# Nanobody recognition of a phage head closure protein

The target is the phage head closure protein from Sphingomonas, possibly a single domain of it.

Target sequence: MKRGKGLSSRLNNEIEIVRKVETDTGTGGSTESWQVLAKVPAEVICLSGREVLTEKVLQGIRVYRITIRHRTDVSEECQVRYGDEDLNIRAALDPKGQREETVILADTDGALPTR

Starting nanobody, numbered sequentially rather than by an antibody scheme: QVQLQESGGGLVQAGGSLRLSCAASGNTSNILETGWYRQAPGKERELVASIGKYGTTNYADSVKGRFTISRDNAKNTVYLQMNSLKPEDTAVYYCAAREFKIDLERLGYVEIGLYWGQGTQVTVSS

Predicted structure:
Amino acid sequence: MKRGKGLSSRLNNEIEIVRKVETDTGTGGSTESWQVLAKVPAEVICLSGREVLTEKVLQGIRVYRITIRHRTDVSEECQVRYGDEDLNIRAALDPKGQREETVILADTDGALPTR
Amino acid sequence: QVQLQESGGGLVQAGGSLRLSCAASGNTSNILETGWYRQAPGKERELVASIGKYGTTNYADSVKGRFTISRDNAKNTVYLQMNSLKPEDTAVYYCAAREFKIDLERLGYVEIGLYWGQGTQVTVSS
Repeated sequence: MKRGKGLSSRLNNEIEIVRKVETDTGTGGSTESWQVLAKVPAEVICLSGREVLTEKVLQGIRVYRITIRHRTDVSEECQVRYGDEDLNIRAALDPKGQREETVILADTDGALPTR
Repeated sequence: QVQLQESGGGLVQAGGSLRLSCAASGNTSNILETGWYRQAPGKERELVASIGKYGTTNYADSVKGRFTISRDNAKNTVYLQMNSLKPEDTAVYYCAAREFKIDLERLGYVEIGLYWGQGTQVTVSS
């Protein structure tokens, strides 16, 4: 039986974390764009077909658990880019409280195109 | 605890339209996905369309381009607009809502409820 691996060996994928930025047009209006906060190594696990939830599959939404090295600037206002998918962040957690990792729960529901 | 009430079914001629409504009552804050299913006599229940809490939609191939699912959050009501109806659309239509919570121990989503309405008959005559 294989024990769980350390964090660095689990971060075998890459994601981008993005946030919406509004730019003043100088005429009282604004425009919106997406700014990349970070491109980081990540563990990406699709929960929709894999773990305790596999028997009760959501019909049109894919759900992911994403693990990265700890950061404090990731929130529900951000989106994740993973490959061709844009994901909304539903939670960003430090489950052990040790400031070693951040676990992001994210899904495709309502995600805006960021490119 | 969530209760669902379907309405809007009936008899319609082929090529016609109907709009089904699924009104939800109770605590709907954790309903992540609501869908319409249908079951014709002697057939298995099948997904017709679904809509996520934040608006992502999904459709069965047999209804794409003819049916539209939508939601009015103020009324806690999900709609299925059915256009260009065919006799093979004849079935009892059921609304279903899937309740999920974020589980901090499992670090994921956990389904905590699946709720069904009583069904509404749609009959499409040739």

All structures and binding effects described here are computed predictions, and none has been measured.

## F100R+V110S

At first pass, F100R+V110S seems to hurt predicted binding badly. In the binder's CDR3, F100 packs against target L58, while V110 has no steady partner. The mutant cannot be placed reliably on the target. Replacing a hydrophobic ring with a charge may be costly, but V110S could also unsettle the loop.

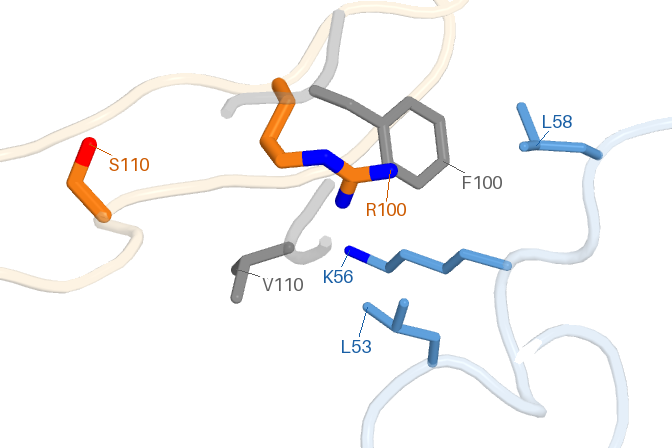
F100R+V110S laid onto the parent's pose near target L53, K56 and L58, with old side chains gray, new ones orange and target residues blue. Here and below, any dashes link polar atoms that lie close in one sampled model; the description keeps to bonds found in a majority of the models.

## L32Y+Y54E

L32Y+Y54E pushes predicted binding sharply downward. In CDR1, the bulkier Y32 only grazes target L58, against which leucine packs. In CDR2, E54 retains the contacts with target R90 and D109 but brings a negative charge close to that aspartate. Binder E33, T56 and N58 also lose hydrogen bonds to the target backbone, so both loops may be disturbed.

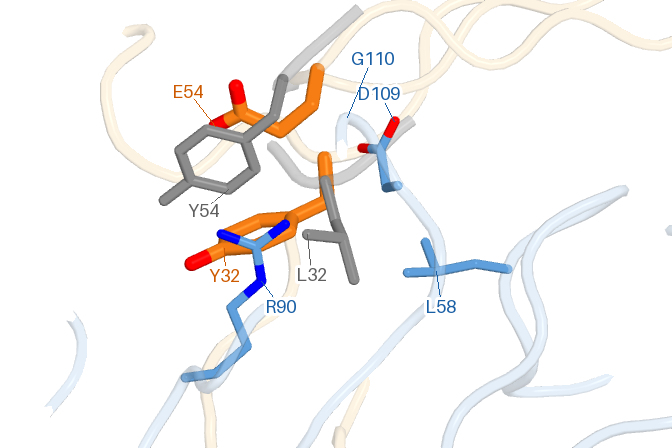
L32Y+Y54E with target L58, R90, D109 and G110.

## E33F+G52A

The predicted consequence of E33F+G52A is stronger binding. In CDR1, F33 gives up glutamate's hydrogen bonds to the backbone of target Q59 and G60 but still packs against L58, Q59 and I61. A ring plausibly suits this largely nonpolar patch better than a charge does.

In CDR2, A52, like the glycine it replaces, hardly reaches target I61 and D109. Binder Y37 and S50 gain contacts with target Q59, while T56 trades some of its own for packing on target I61. The credit cannot be divided, and both mutations enter the parent sequence, the best design so far.

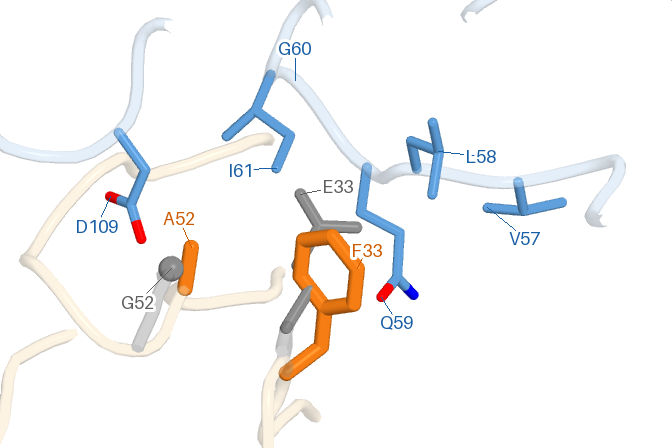
E33F+G52A with target V57 through I61 and D109.

## G108E

G108E seems to enhance affinity in the model. The CDR3 glycine only brushes target L47 and L105, whereas glutamate forms a salt bridge with target R65. Charge pairing may contribute, as may replacing a flexible glycine. The mutation is carried forward.

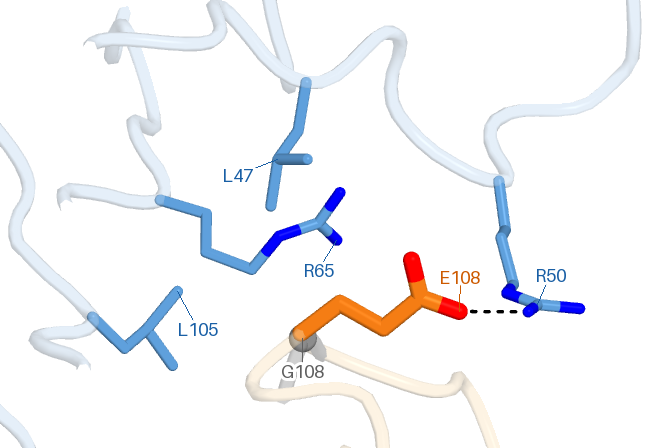
G108E with target L47, R50, R65 and L105.

## Y54H+R106E

According to the model, Y54H+R106E likely has little effect on binding. H54 preserves tyrosine's contacts with target R90 and D109 and adds a hydrogen bond to R90. Binder position 106 bonds to target R65 through its backbone, which may explain why reversing its charge is tolerated. The parent sequence stays unchanged.

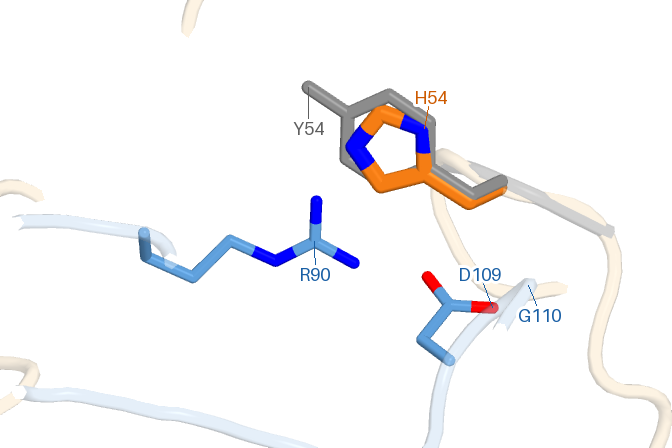
Y54H with target R90, D109 and G110.

## T56S+R106K

On a first look, T56S+R106K is neutral for predicted binding. Serine keeps the hydroxyl of CDR2's threonine and both hydrogen bonds to target D109, but without the methyl group it no longer packs on target I61. K106 loses the backbone bond to target R65. Neither lost contact appears essential, and the parent sequence stands.

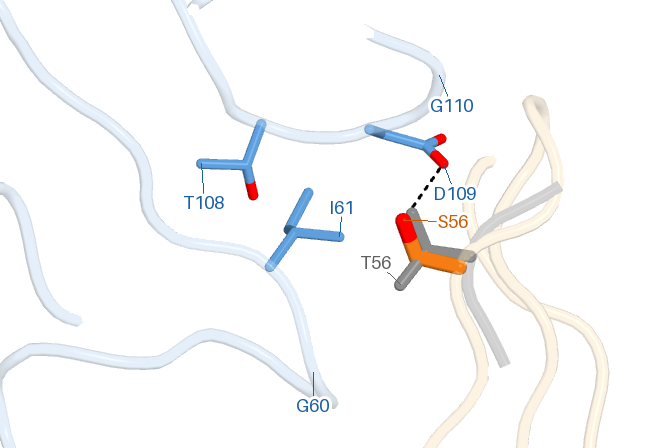
T56S with target G60, I61, T108, D109 and G110.

## L107I+E108R

L107I+E108R moves predicted binding essentially nowhere. In CDR3, isoleucine keeps leucine's packing against target R65, L93, V103 and L105, losing only A91. R108 abandons the salt bridge to R65 and lies loosely near target L47, E51 and L105. Unless I107 compensates, the earlier benefit of G108E may owe less to charge than to replacing glycine. Neither mutation is kept.

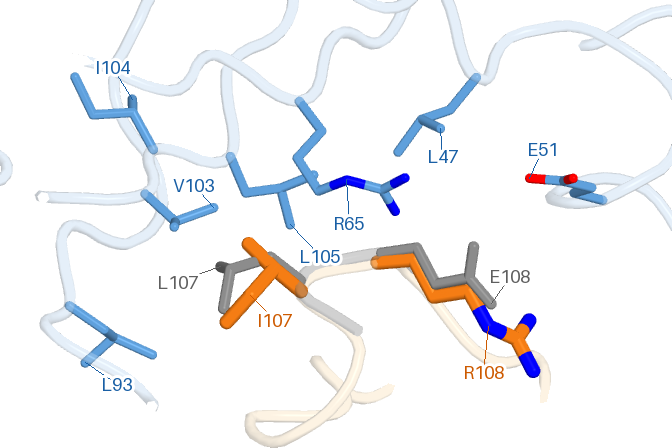
L107I+E108R with target L47, E51, R65, L93 and V103 through L105.

## L104T+L107P

The computed consequence of L104T+L107P is strengthened binding. The smaller T104 still packs against target L93. P107 retains packing on target R65 and V103, exchanges A91, L93 and L105 for P95, and takes over from R106 in making a backbone hydrogen bond to R65. Binder I102 now reaches target A91, and R106 packs against R65 despite their like charges.

Proline may hold CDR3 in a favorable shape, although its effect is not separated from that of threonine. Both mutations join the parent sequence.

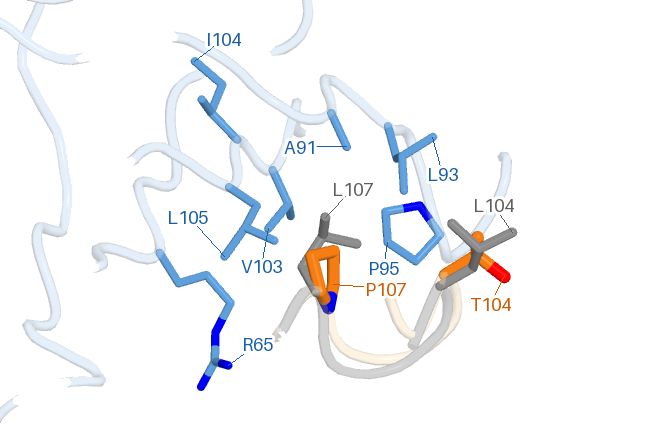
L104T+L107P with target R65, A91, L93, P95 and V103 through L105.

## A52R+Y54I

A52R+Y54I seems to diminish predicted affinity greatly. In the parent's CDR2, A52 sits just at the edge of contact with target I61 and D109, and Y54 lies against R90 and D109. No dependable bound arrangement emerges for the mutant. Arginine may crowd the site, or branched isoleucine may substitute poorly for a flat ring.

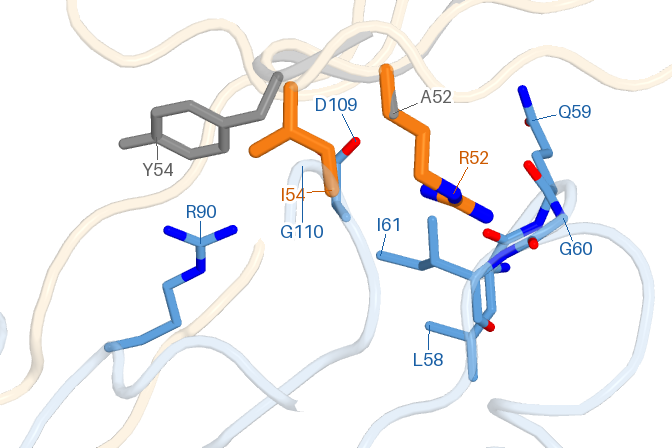
A52R+Y54I laid onto the parent's pose near target L58 through I61, R90, D109 and G110.

## A52R+P107Y

The model indicates that A52R+P107Y likely weakens binding a great deal. R52 hydrogen-bonds to the backbone of target V57 and Q59 and packs on L58 and I61, the very residues that binder F33 ceases to touch. Binder K53 also loses its bond to target D109. Y107 packs on target R65, L93 and V103 but lacks proline's backbone bond and P95 contact.

Two mutants containing A52R fare poorly, which suggests that arginine displaces useful neighbors, though neither tests it alone.

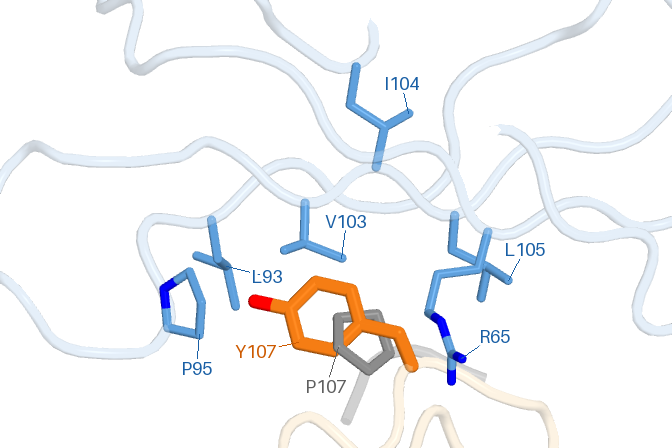
P107Y with target R65, L93, P95 and V103 through L105.

## K53R+G55D

On first assessment, K53R+G55D leaves predicted binding about level. Both CDR2 positions bond to target D109 through their backbones in the parent. R53 preserves that bond and the positive charge, while D55 retains only marginal contact. The loop apparently tolerates this local loosening, and the parent sequence is retained.

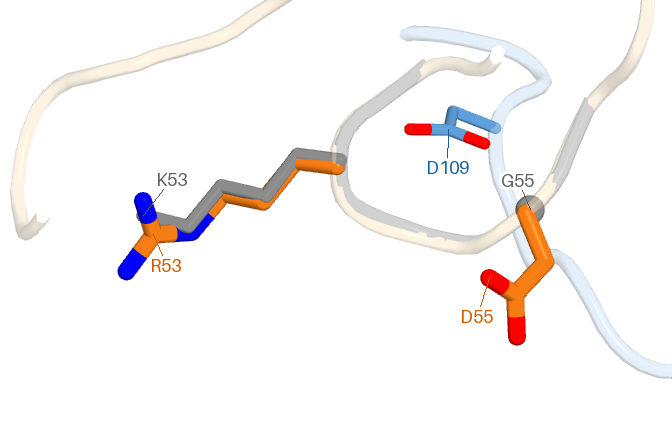
K53R+G55D with target D109.

## F33Y+E108L

F33Y+E108L drives predicted binding steeply down. With its added hydroxyl, Y33 leaves target L58, Q59 and I61 to pack on V57 and bond to its backbone, while binder R98 loses its packing on V57. L108 exchanges the salt bridge with target R65 for contact with E51, a poor chemical match for leucine. Since an earlier mutant tolerates losing that bridge, the displaced ring is a reasonable suspect, but leucine may share the blame.

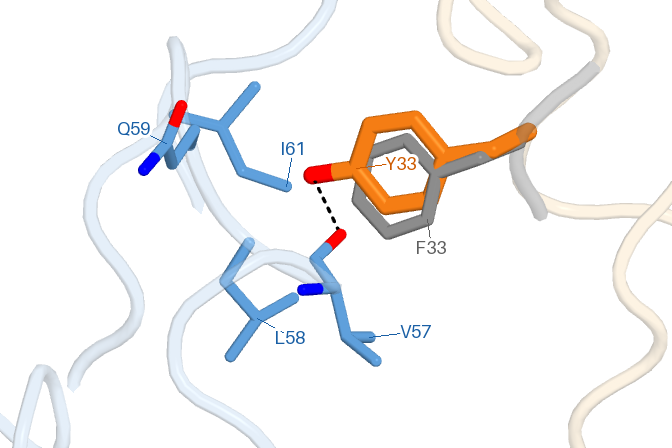
F33Y with target V57, L58, Q59 and I61.

## F100W+E105K

The expected consequence of F100W+E105K is weakened binding. F100 packs on target V57 in the parent, whereas the larger W100 rests on K56. Binder R98 gains a salt bridge with target E55 but loses its packing on V57, and F33 loses target L58. Binder position 105 only skims target P95 with either charge. Disturbed hydrophobic packing could explain the decline, although the charge reversal is not excluded.

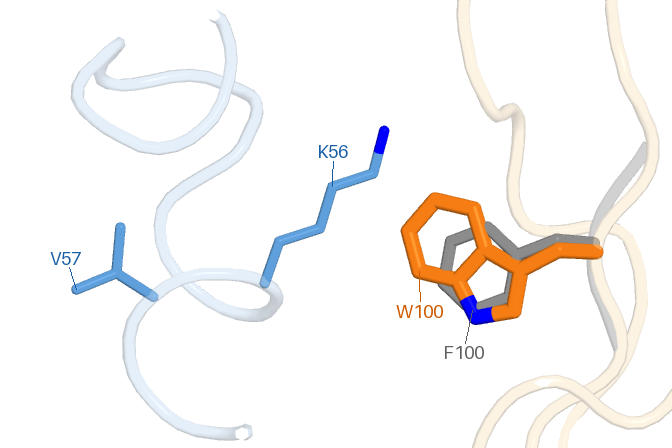
F100W with target K56 and V57.

## F33S+K53N

F33S+K53N seems to lower computed affinity. Serine is too small to cover target L58, Q59 and I61 as phenylalanine does, and merely brushes V57. N53 keeps the backbone bond to target D109, although it removes a positive charge nearby. The contacts point mainly to the missing ring.

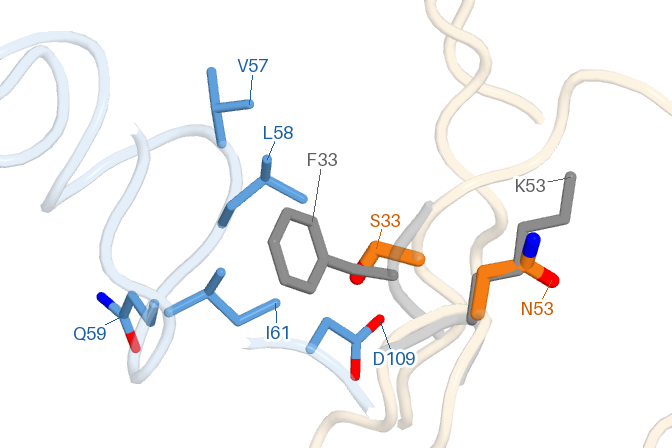
F33S+K53N with target V57, L58, Q59, I61 and D109.

## R106S+Y109I

By the model's account, R106S+Y109I likely causes a large loss of binding. In the parent's CDR3, R106 lies against target R65, while Y109 packs on target V63 and L105 and hydrogen-bonds to target D107. The mutant has no trustworthy placement. Position 106 accepts other residues in earlier mutants, so suspicion falls on isoleucine, which has neither tyrosine's ring nor its hydroxyl.

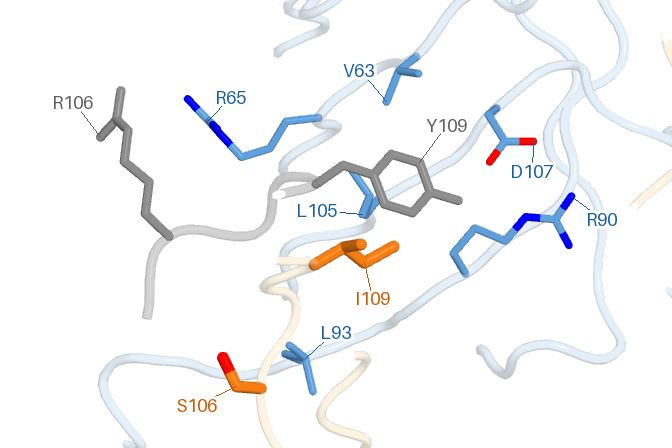
R106S+Y109I laid onto the parent's pose near target V63, R65, R90, L93, L105 and D107.

## Y54F+Y109H

At first pass, Y54F+Y109H appears very damaging to predicted binding, and the bound arrangement is again uncertain. F54 removes only a hydroxyl from the ring beside target R90 and D109. H109 is shorter and more polar than tyrosine, and may be unable to cover target V63 and L105 while reaching D107. A second poor result strengthens the case for binder Y109, although both replacements come with another mutation.

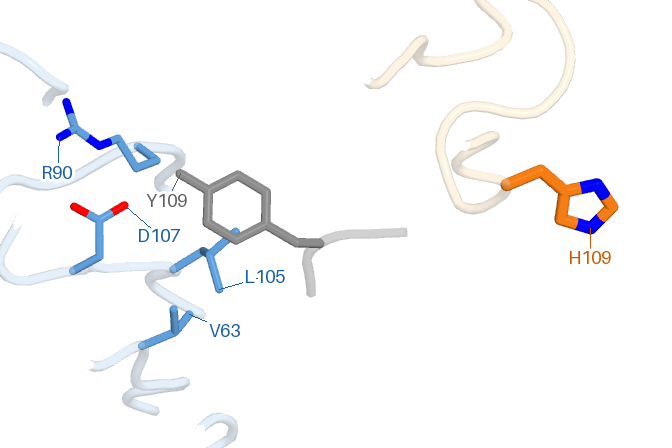
Y109H laid onto the parent's pose near target V63, R90, L105 and D107.

## T104Y+P107M

T104Y+P107M hardly shifts predicted binding. Y104 adds target A91 to threonine's contact with L93, and flexible M107 spreads over target R65, A91, L93 and V103 through L105. The backbone bond to R65 passes back to binder R106, while I102 loses target A91 and R98 loses packing on V57. Broader packing may simply offset these losses and proline's rigidity. The parent sequence stands.

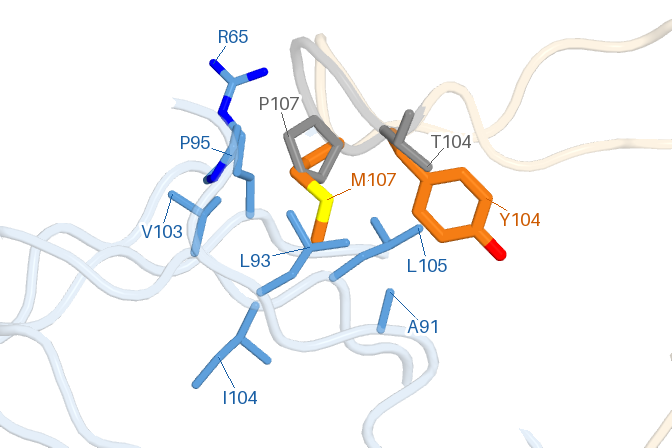
T104Y+P107M with target R65, A91, L93, P95 and V103 through L105.

## G55D

The predicted consequence of G55D is preserved binding. Aspartate keeps glycine's backbone hydrogen bond to target D109, although binder R98 and I102 lose packing on target V57 and A91. The side chain seems to matter little here, even beside a like charge, and the mutation is not adopted.

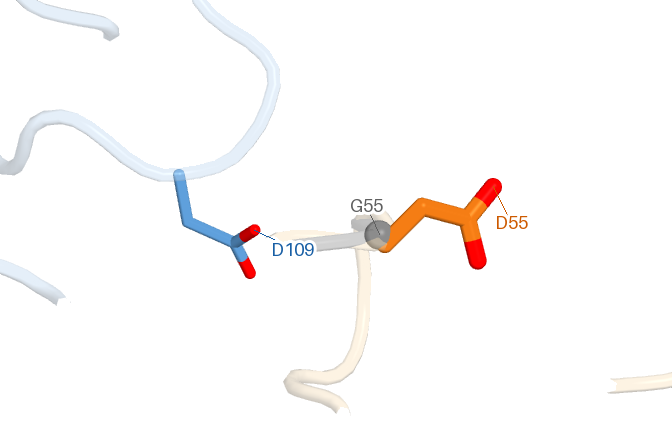
G55D with target D109.

## The resulting design

The best design carries E33F+G52A+L104T+L107P+G108E. It is predicted to bind far better than the starting nanobody, with a confidently modelled interface.

Final sequence: QVQLQESGGGLVQAGGSLRLSCAASGNTSNILFTGWYRQAPGKERELVASIAKYGTTNYADSVKGRFTISRDNAKNTVYLQMNSLKPEDTAVYYCAAREFKIDTERPEYVEIGLYWGQGTQVTVSS

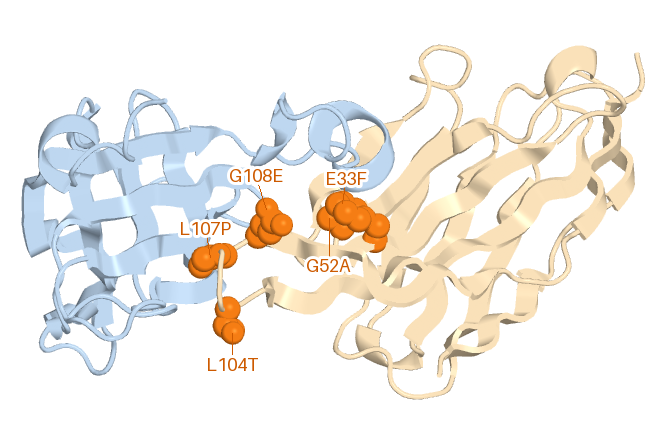
The final complex, with the target pale blue, the binder pale orange and side chains that differ from the start as orange spheres.

## What the target asks of a binder

Against the target segment from V57 to I61, the predictions favor phenylalanine at binder positions 33 and 100 and a small residue at 52. Binder Y37, L47, S50, N58 and R98 surround target Q59. Target D109 is held by the CDR2 backbone from 53 to 56 and a hydroxyl at 56, while tyrosine or histidine at 54 lies against target R90.

On the target's strands, the predictions favor keeping binder Y109, which combines packing on V63 and L105 with a hydrogen bond to D107. Binder I102, T104 and P107 cover the neighboring nonpolar surface, and the Y104 and M107 pair does about as well. Glutamate is preferred over glycine at 108, though its salt bridge with target R65 appears dispensable. Positions 53, 55 and 106 tolerate some variation.

Judging from paired mutations, the changes to avoid are arginine at 52, tyrosine or serine at 33, arginine or tryptophan at 100, isoleucine or histidine at 109, and the combination L32Y+Y54E. New polar contacts are not predicted to pay off when they come with displaced hydrophobic packing.